A binder to this site had to reconcile two kinds of chemistry: greasy leucine, methionine and proline side chains that favor burial, and nearby charges of both signs that are costly to bury without a partner. The surface belonged to a nonstructural protein from Microviridae sp., possibly a single domain of it, and the binder was a nanobody (VHH).

Target sequence: MLVFTVRDAKAEAYMSPFYMKTRGEALRAFMDTVGNPDHLFSKHPEDYSLYALGAFDDSNGTFSLLQEPEFMGSAVDLVKPTA

Starting nanobody: QVQLVESGGGLVQPGGSLRLSCAASGSGYRIYLIGWYRQAPGEQRESVASMQGTGRTHYADSVKGRFTISRDNAKNTVALQMNSLKPEDTAVYYCHALILLRGEINDYWGQGTQVTVSS

Structure prediction before any mutation:
């Protein structure tokens, strides 16, 4: 399992982490949330960015964390699909 | 089908420069994120620089001000200009992209190119 979070730049904090099998699944989930007009990510897209944190091995309950969060994309770049 | 093909690695003295290039082949895909990772022996692979589909860039703190990621839209290539190289920059450098193809977003990786900074 890979571990991801969203950083809220205005709060200067990372949100509760979540798990996905791949980076692509995490990006799709983030994009779907950004596409919801009632969600904070859509309302304030300049404040939210997706990061990878590492991996969680569900066979032994251990984390293998990256030395620093790995940037994966910002909501502002995803909220305005081009026409 | 998408393939990432890298070039430009080599041996260079401290303070020198190198330019890496990555070409993405094929059609029918959309790139959401493309950039460069590196891995030194015995270390984790780490993100170095990336560019989103809109052209917005992001850099690891250790390379800010020294490395520049750029895009050639006509050739669908991404380059990493590496200036003021240090021995600590020695690693295998990989092109990486998150690409939408046939309804799925997946990781794509190049083969890696060795960069060695040694006096």
């Amino acid at each position: 399992m890979l571990v991801f979070t969203v950083r809220d730049a205005k709060a200067e904090a990372y949100m509760s982490p979540f798990y996905m099998k791949t980076r692509g699944e995490a990006l799709r989930a983030f994009m779907d949330t950004v596409g919801n007009p009632d969600h904070l990510f859509s309302k304030h897209p300049e404040d939210y960015s997706l990061y990878a944190l590492g991996a969680f091995d569900d066979s032994n309950g251990t984390f293998s964390l990256l030395q620093e969060p790995e940037f994966m994309g910002s909501a502002v770049d995803l909220v305005k699909p081009t026409a | 089908q998408v393939q990432l093909v890298e070039s430009g690695g080599g041996l260079v003295q401290p303070g020198g420069s190198l330019r890496l290039s990555c070409a993405a082949s094929g059609s029918g895909y959309r790139i959401y994120l493309i950039g460069w990772y590196r891995q030194a022996p015995g270390e984790q692979r780490e993100s170095v620089a990336s560019m989103q589909g809109t052209g917005r860039t992001h850099y690891a703190d250790s390379v800010k001000g020294r490395f520049t990621i750029s895009r050639d839209n006509a050739k669908n290539t991404v380059a990493l200009q590496m200036n003021s190289l240090k021995p600590e920059d020695t690693a295998v450098y990989y092109c990486h992209a998150l690409i939408l193809l046939r309804g799925e977003i997946n990781d794509y990786w190049g083969q890696g190119t060795q960069v060695t900074v040694s006096s």

Residues are numbered sequentially along each chain, not by an antibody scheme. Every structure was generated by a model, and every effect on binding was computed from those structures rather than measured.

In the starting model, the nanobody's CDR1 and CDR3 met a target helix bearing Arg23, Leu27, Arg28 and Met31. CDR2 covered the target's Phe71 and Asp77, while the framework lay against its Glu70. Each trial altered the baseline, meaning the best design so far.

The first trial, Q52K/D107N, made predicted binding far weaker. In CDR2, Gln52 had hydrogen-bonded to the target's Ser74 and Asp77, while Asp107 in CDR3 had rested against target Arg23. A lysine might seem a natural partner for Asp77, but the variant could not be placed reliably, and the trial did not separate the two substitutions. The starting design remained the baseline.

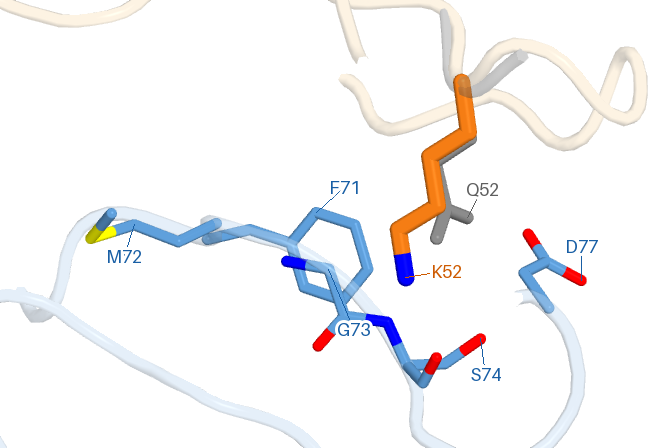
Q52K laid onto the earlier pose, with the old side chain gray, the new one orange, and target residues including Phe71, Ser74 and Asp77 blue. These views use one predicted model apiece and draw its polar contacts as dashes; only those that persist from model to model count as bonds in the text.

With Q52Y, predicted affinity rose. Tyr52 gave up the glutamine's hydrogen bonds, made one to the backbone of target Met72, and lay against Met72, Gly73, Asp77 and Leu78. An aromatic ring with a polar tip probably suited this partly greasy surface. CDR1 also gained contacts with the target's Pro81 and Thr82. Q52Y entered the baseline.

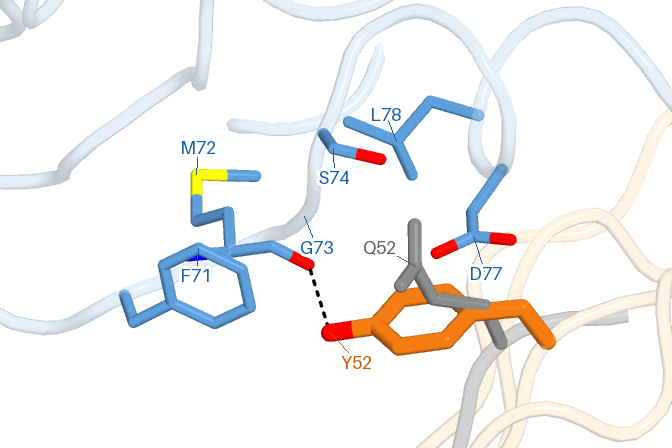
Q52Y among target residues including Met72, Gly73, Asp77 and Leu78.

Next door in CDR2, G53W gave a much poorer predicted binder. Gly53 had only grazed the target's Lys80, Pro81 and Thr82, and the tryptophan variant had no dependable pose. Sparse contact need not mean spare room: the ring may have been too large, or the loop may have needed glycine's flexibility. Gly53 stayed.

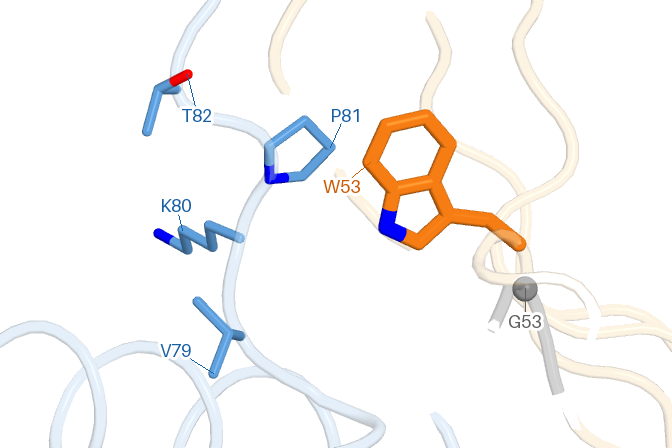
G53W beside the target stretch from Val79 to Thr82.

L100E, in CDR3, left predicted affinity essentially unchanged. Leucine and glutamate alike made only glancing contact with target Arg28, so bringing opposite charges near each other had not produced a salt bridge in this model. The baseline kept its leucine.

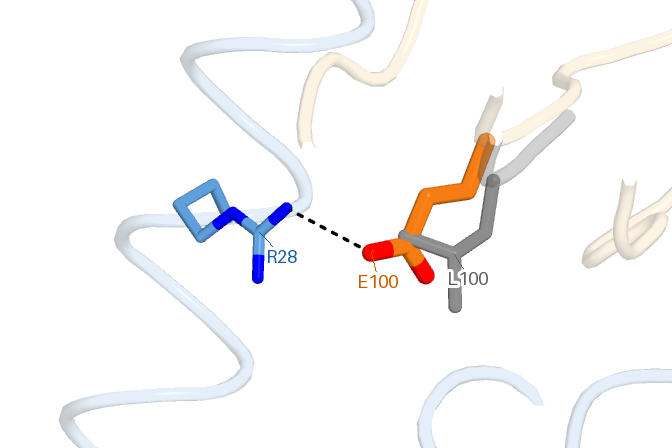
L100E near the target's Arg28.

The modelled interface deteriorated sharply with I31E/Y32P in CDR1. The backbone of Ile31 had hydrogen-bonded to target Thr82, and Tyr32 had spanned the target's helix and loop, touching Leu27, Met31, Lys80 and Pro81. No reliable pose emerged. Proline removed the aromatic ring and may have distorted CDR1, though the glutamate could also have contributed. Both were discarded.

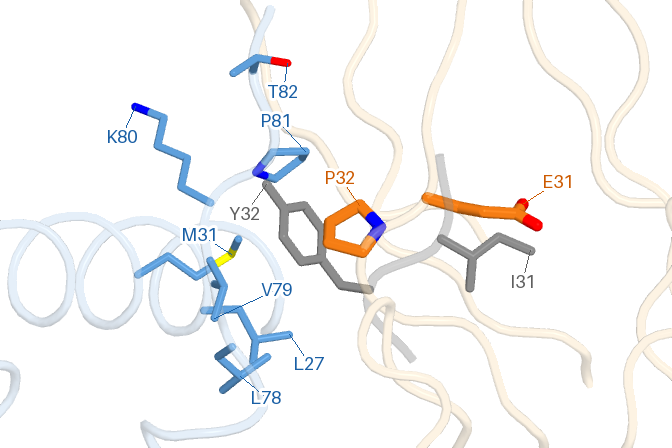
I31E/Y32P with target residues including Leu27, Met31, Pro81 and Thr82.

Predicted affinity fell steeply with G103D. This CDR3 glycine had hydrogen-bonded through its backbone to target Arg28, whereas aspartate found no lasting partner. Across the interface, CDR1 lost contacts with the target's Thr82 and Leu27. Adding a side chain seemingly disturbed the loop and shifted the whole binder, despite a charge complementary to arginine. The glycine was retained.

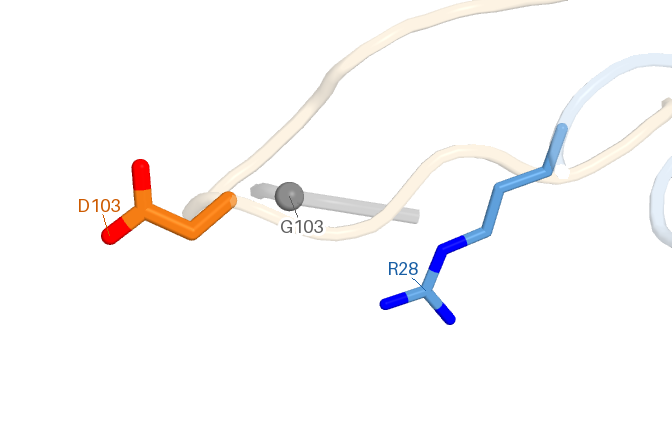
G103D and the target's Arg28.

T54R/D107S produced a far poorer predicted binder. Thr54 in CDR2 had hydrogen-bonded to target Asp77, and Asp107 in CDR3 had lain against target Arg23. The pair lengthened one side chain and stripped the charge from the other, but without a trustworthy pose the contacts could not show which mattered. Neither was kept.

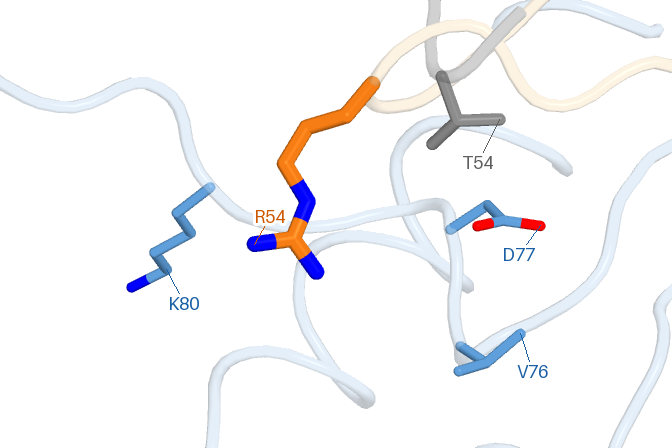
T54R near the target's Val76, Asp77 and Lys80.

After L33Y, predicted binding was much weaker. Leu33 in CDR1 had only brushed the target's Met72 and Leu78, so a larger residue might have been expected to fill the gap. The variant could not be positioned with confidence, perhaps because a rigid, hydroxyl-tipped ring fitted that hydrophobic space poorly. The baseline stood.

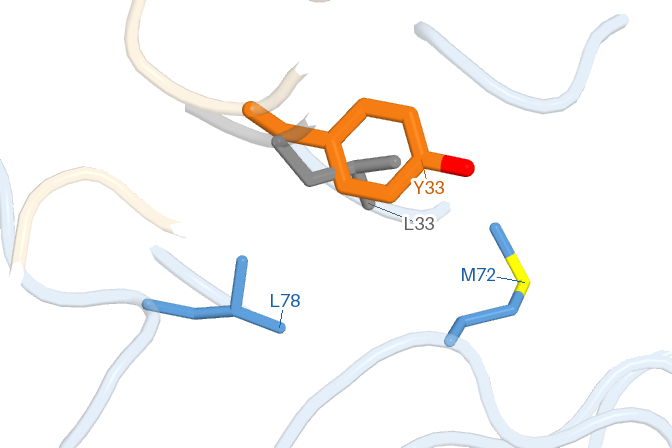
L33Y facing the target's Met72 and Leu78.

Y32R decreased predicted affinity greatly. The binder's tyrosine had covered the target's Leu27, Met31, Lys80 and Pro81, and its replacement left no convincing pose. Arginine probably matched this largely nonpolar patch badly, and its charge would have been unwelcome near Lys80. Tyr32 was preserved.

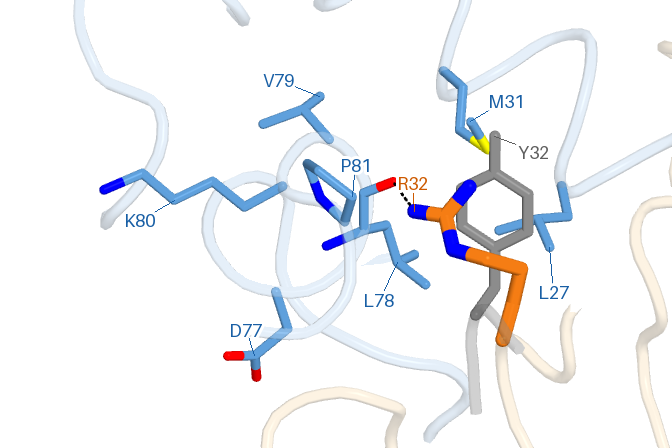
Y32R amid target residues including Leu27, Met31, Lys80 and Pro81.

With the charge reversal R30E in CDR1, predicted affinity fell. Arg30 had leaned on target Pro81, while glutamate made no persistent contact. The binder's Ile31 also lost its bonds to target Thr82, and its Tyr32 parted from target Leu27. Arginine may have been useful here for its hydrocarbon stem more than its charge. R30E was dropped.

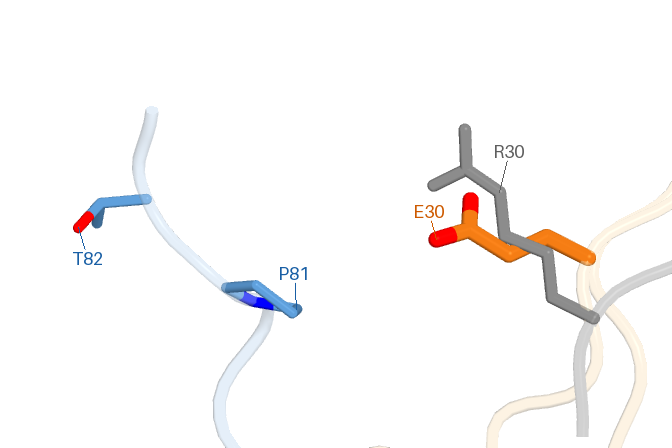
R30E beside the target's Pro81 and Thr82.

The modelled interface improved with R30I/L33I. Ile30 maintained the contact with target Pro81, and Ile33 settled against the target's Leu27 and Leu78, where leucine had made little contact. The gain came even though the binder's Ile31 lost its backbone bonds to target Thr82. Compact, branched hydrophobic side chains plausibly fitted these surfaces better, although neither substitution was tested alone. Both joined Q52Y in the baseline.

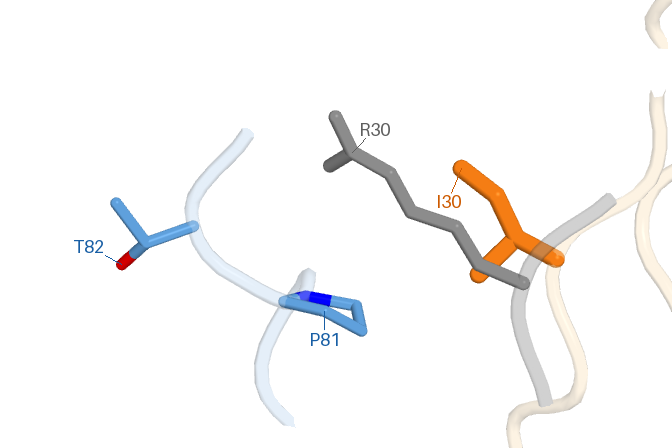
R30I beside the target's Pro81 and Thr82.

L101V made no appreciable difference to predicted binding. Neither leucine nor valine at this CDR3 position engaged the target consistently, so there was presumably little to gain or lose. The substitution was not carried forward.

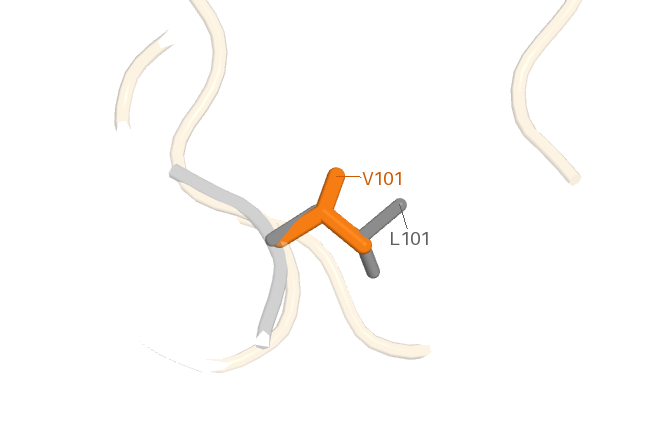
L101V, with no target residue close enough to be drawn.

Tested alone, D107N sent predicted affinity sharply down. The binder's Asp107 had sat against target Arg23, and the asparagine variant lacked a reliable pose. Because the two side chains are almost the same size, the loss pointed to the negative charge, although no salt bridge had been modelled. This could also account for both earlier pairs that changed Asp107, without clearing their other substitutions. The aspartate stayed.

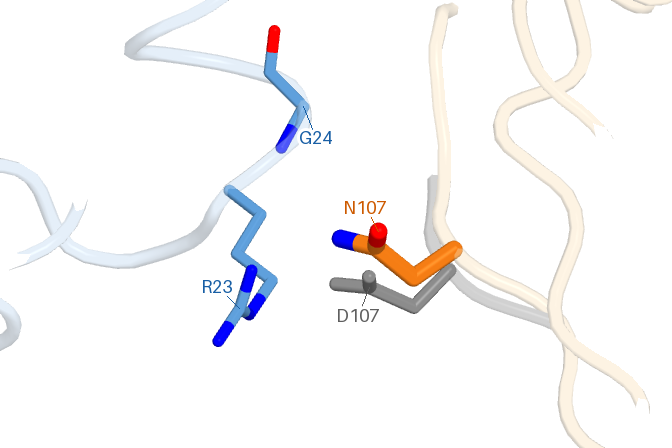
D107N laid onto the earlier pose, with the target's Arg23 and Gly24.

T54R on its own gave much weaker predicted binding. The threonine's hydrogen bond to target Asp77 vanished, and arginine merely skimmed the target's Val76 and Lys80 instead of pairing with the acid. The binder's Tyr52 also switched its hydrogen bond from the backbone of target Met72 to that of Phe71. Arginine was probably too long for this position, and it was rejected.

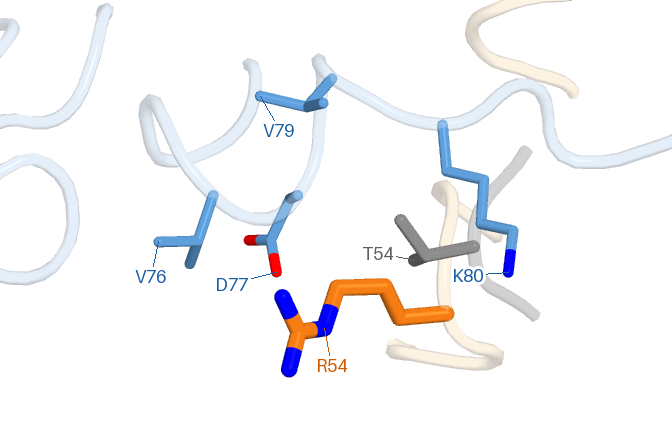
T54R with the target's Val76, Asp77, Val79 and Lys80.

R56N/L100E yielded a better predicted binder. In CDR2, Asn56 replaced the arginine's salt bridge to target Asp77 with a hydrogen bond, while in CDR3, Glu100 now formed a salt bridge with target Arg28. L100E alone had been neutral on an earlier baseline, so the benefit could have come from Asn56, from the combination, or from a changed setting for the glutamate. Both substitutions passed into the baseline.

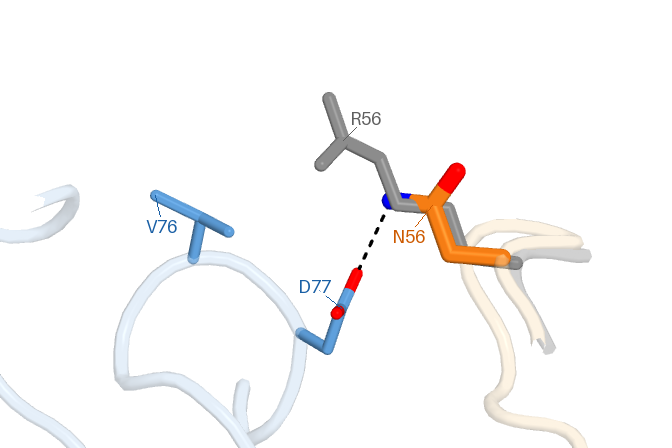
R56N near the target's Val76 and Asp77.

Predicted affinity decreased with Y32F/N56R. Phe32 still touched the target's Leu27, Met31, Val79 and Lys80, but lacked the tyrosine's contact with Pro81. Arg56 recovered its salt bridge to target Asp77. The missing hydroxyl, the returning arginine or both could have been responsible; restoring a salt bridge was evidently no guarantee of a gain. The baseline was left as it was.

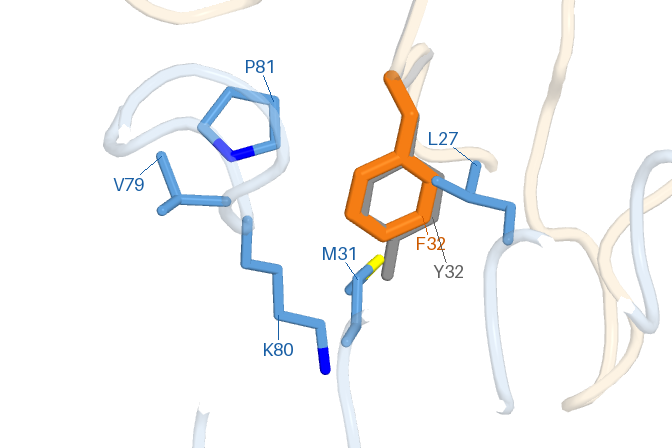
Y32F among the target's Leu27, Met31, Val79, Lys80 and Pro81.

Y52S caused the modelled interface to deteriorate severely. Serine touched only target Asp77, losing the tyrosine's hydrogen bond to Met72 and its packing against Met72, Gly73 and Leu78. The binder's Ile30 and Tyr32 also came away from target Pro81. A hydroxyl apparently could not serve without the ring that supplied reach and surface, and Tyr52 remained.

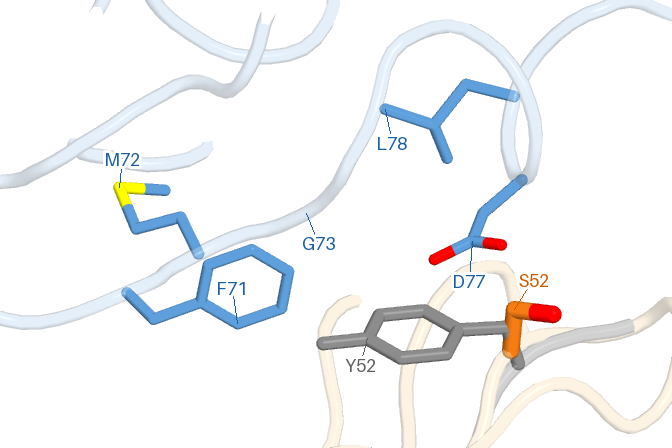
Y52S with target residues including Met72, Gly73, Asp77 and Leu78.

T54R, repeated on the baseline that now carried R56N/L100E, made predicted binding weaker. Arg54 lay against target Val79, but the hydrogen bond to target Asp77 was again lost. The penalty was milder than before, possibly because of that new packing or because the binder no longer had a neighboring arginine at position 56. Threonine was kept.

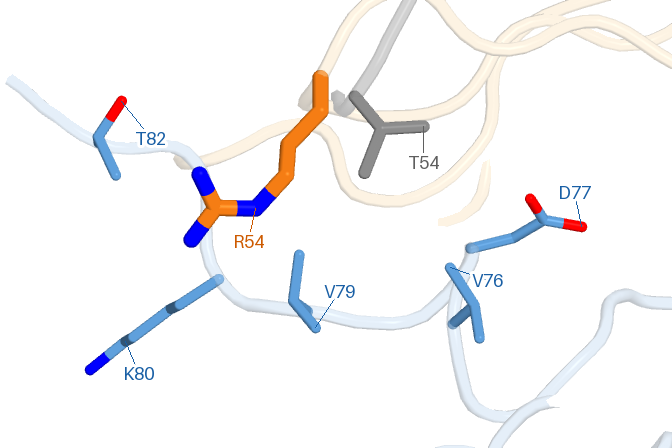
T54R near target residues including Asp77, Val79 and Lys80.

The best design overall carried R30I/L33I/Q52Y/R56N/L100E. It was a far better predicted binder than the starting nanobody, and its interface was modelled with confidence.

Final nanobody: QVQLVESGGGLVQPGGSLRLSCAASGSGYIIYIIGWYRQAPGEQRESVASMYGTGNTHYADSVKGRFTISRDNAKNTVALQMNSLKPEDTAVYYCHALIELRGEINDYWGQGTQVTVSS

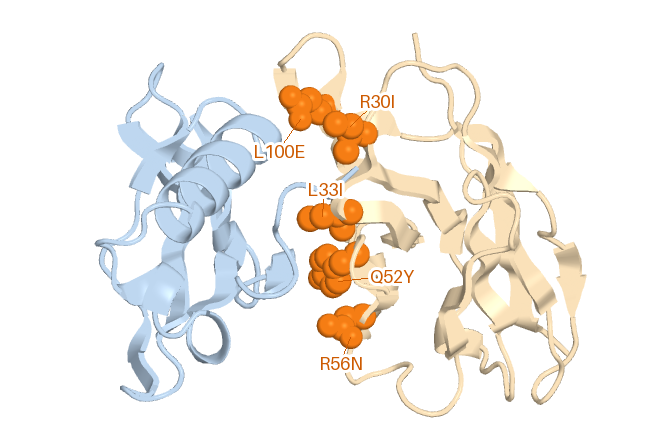
The whole final complex, with the target pale blue, the binder pale orange, and side chains that differ from the start as orange spheres.

The predictions favored a binder with two tyrosine anchors: Tyr32 spanning the target's Leu27, Met31 and Val79 to Pro81, and Tyr52 covering its Gly73, Asp77 and Leu78 while bonding to the Met72 backbone. Isoleucines at binder positions 30 and 33, favored as a pair, added hydrophobic contact with target Pro81 and Leu78. Target Asp77 was met by short, neutral hydrogen-bond donors, Thr54 and Asn56, the latter favored together with Glu100 opposite target Arg28. Along the helix, the models preferred the binder's Gly103 beside target Arg28 and its acidic Asp107 beside target Arg23. The binder's Tyr37, Gln44, Ser47, His58, Leu98 and Ile105 also made contact but were never varied.

The predictions disfavored removing either anchoring ring, putting bulky aromatics at binder positions 33 or 53, placing arginine at 54, introducing an acid at 30 or 103, and neutralizing 107. An opposite charge nearby was not enough on this target: the favored side chains also had the length and shape to fit.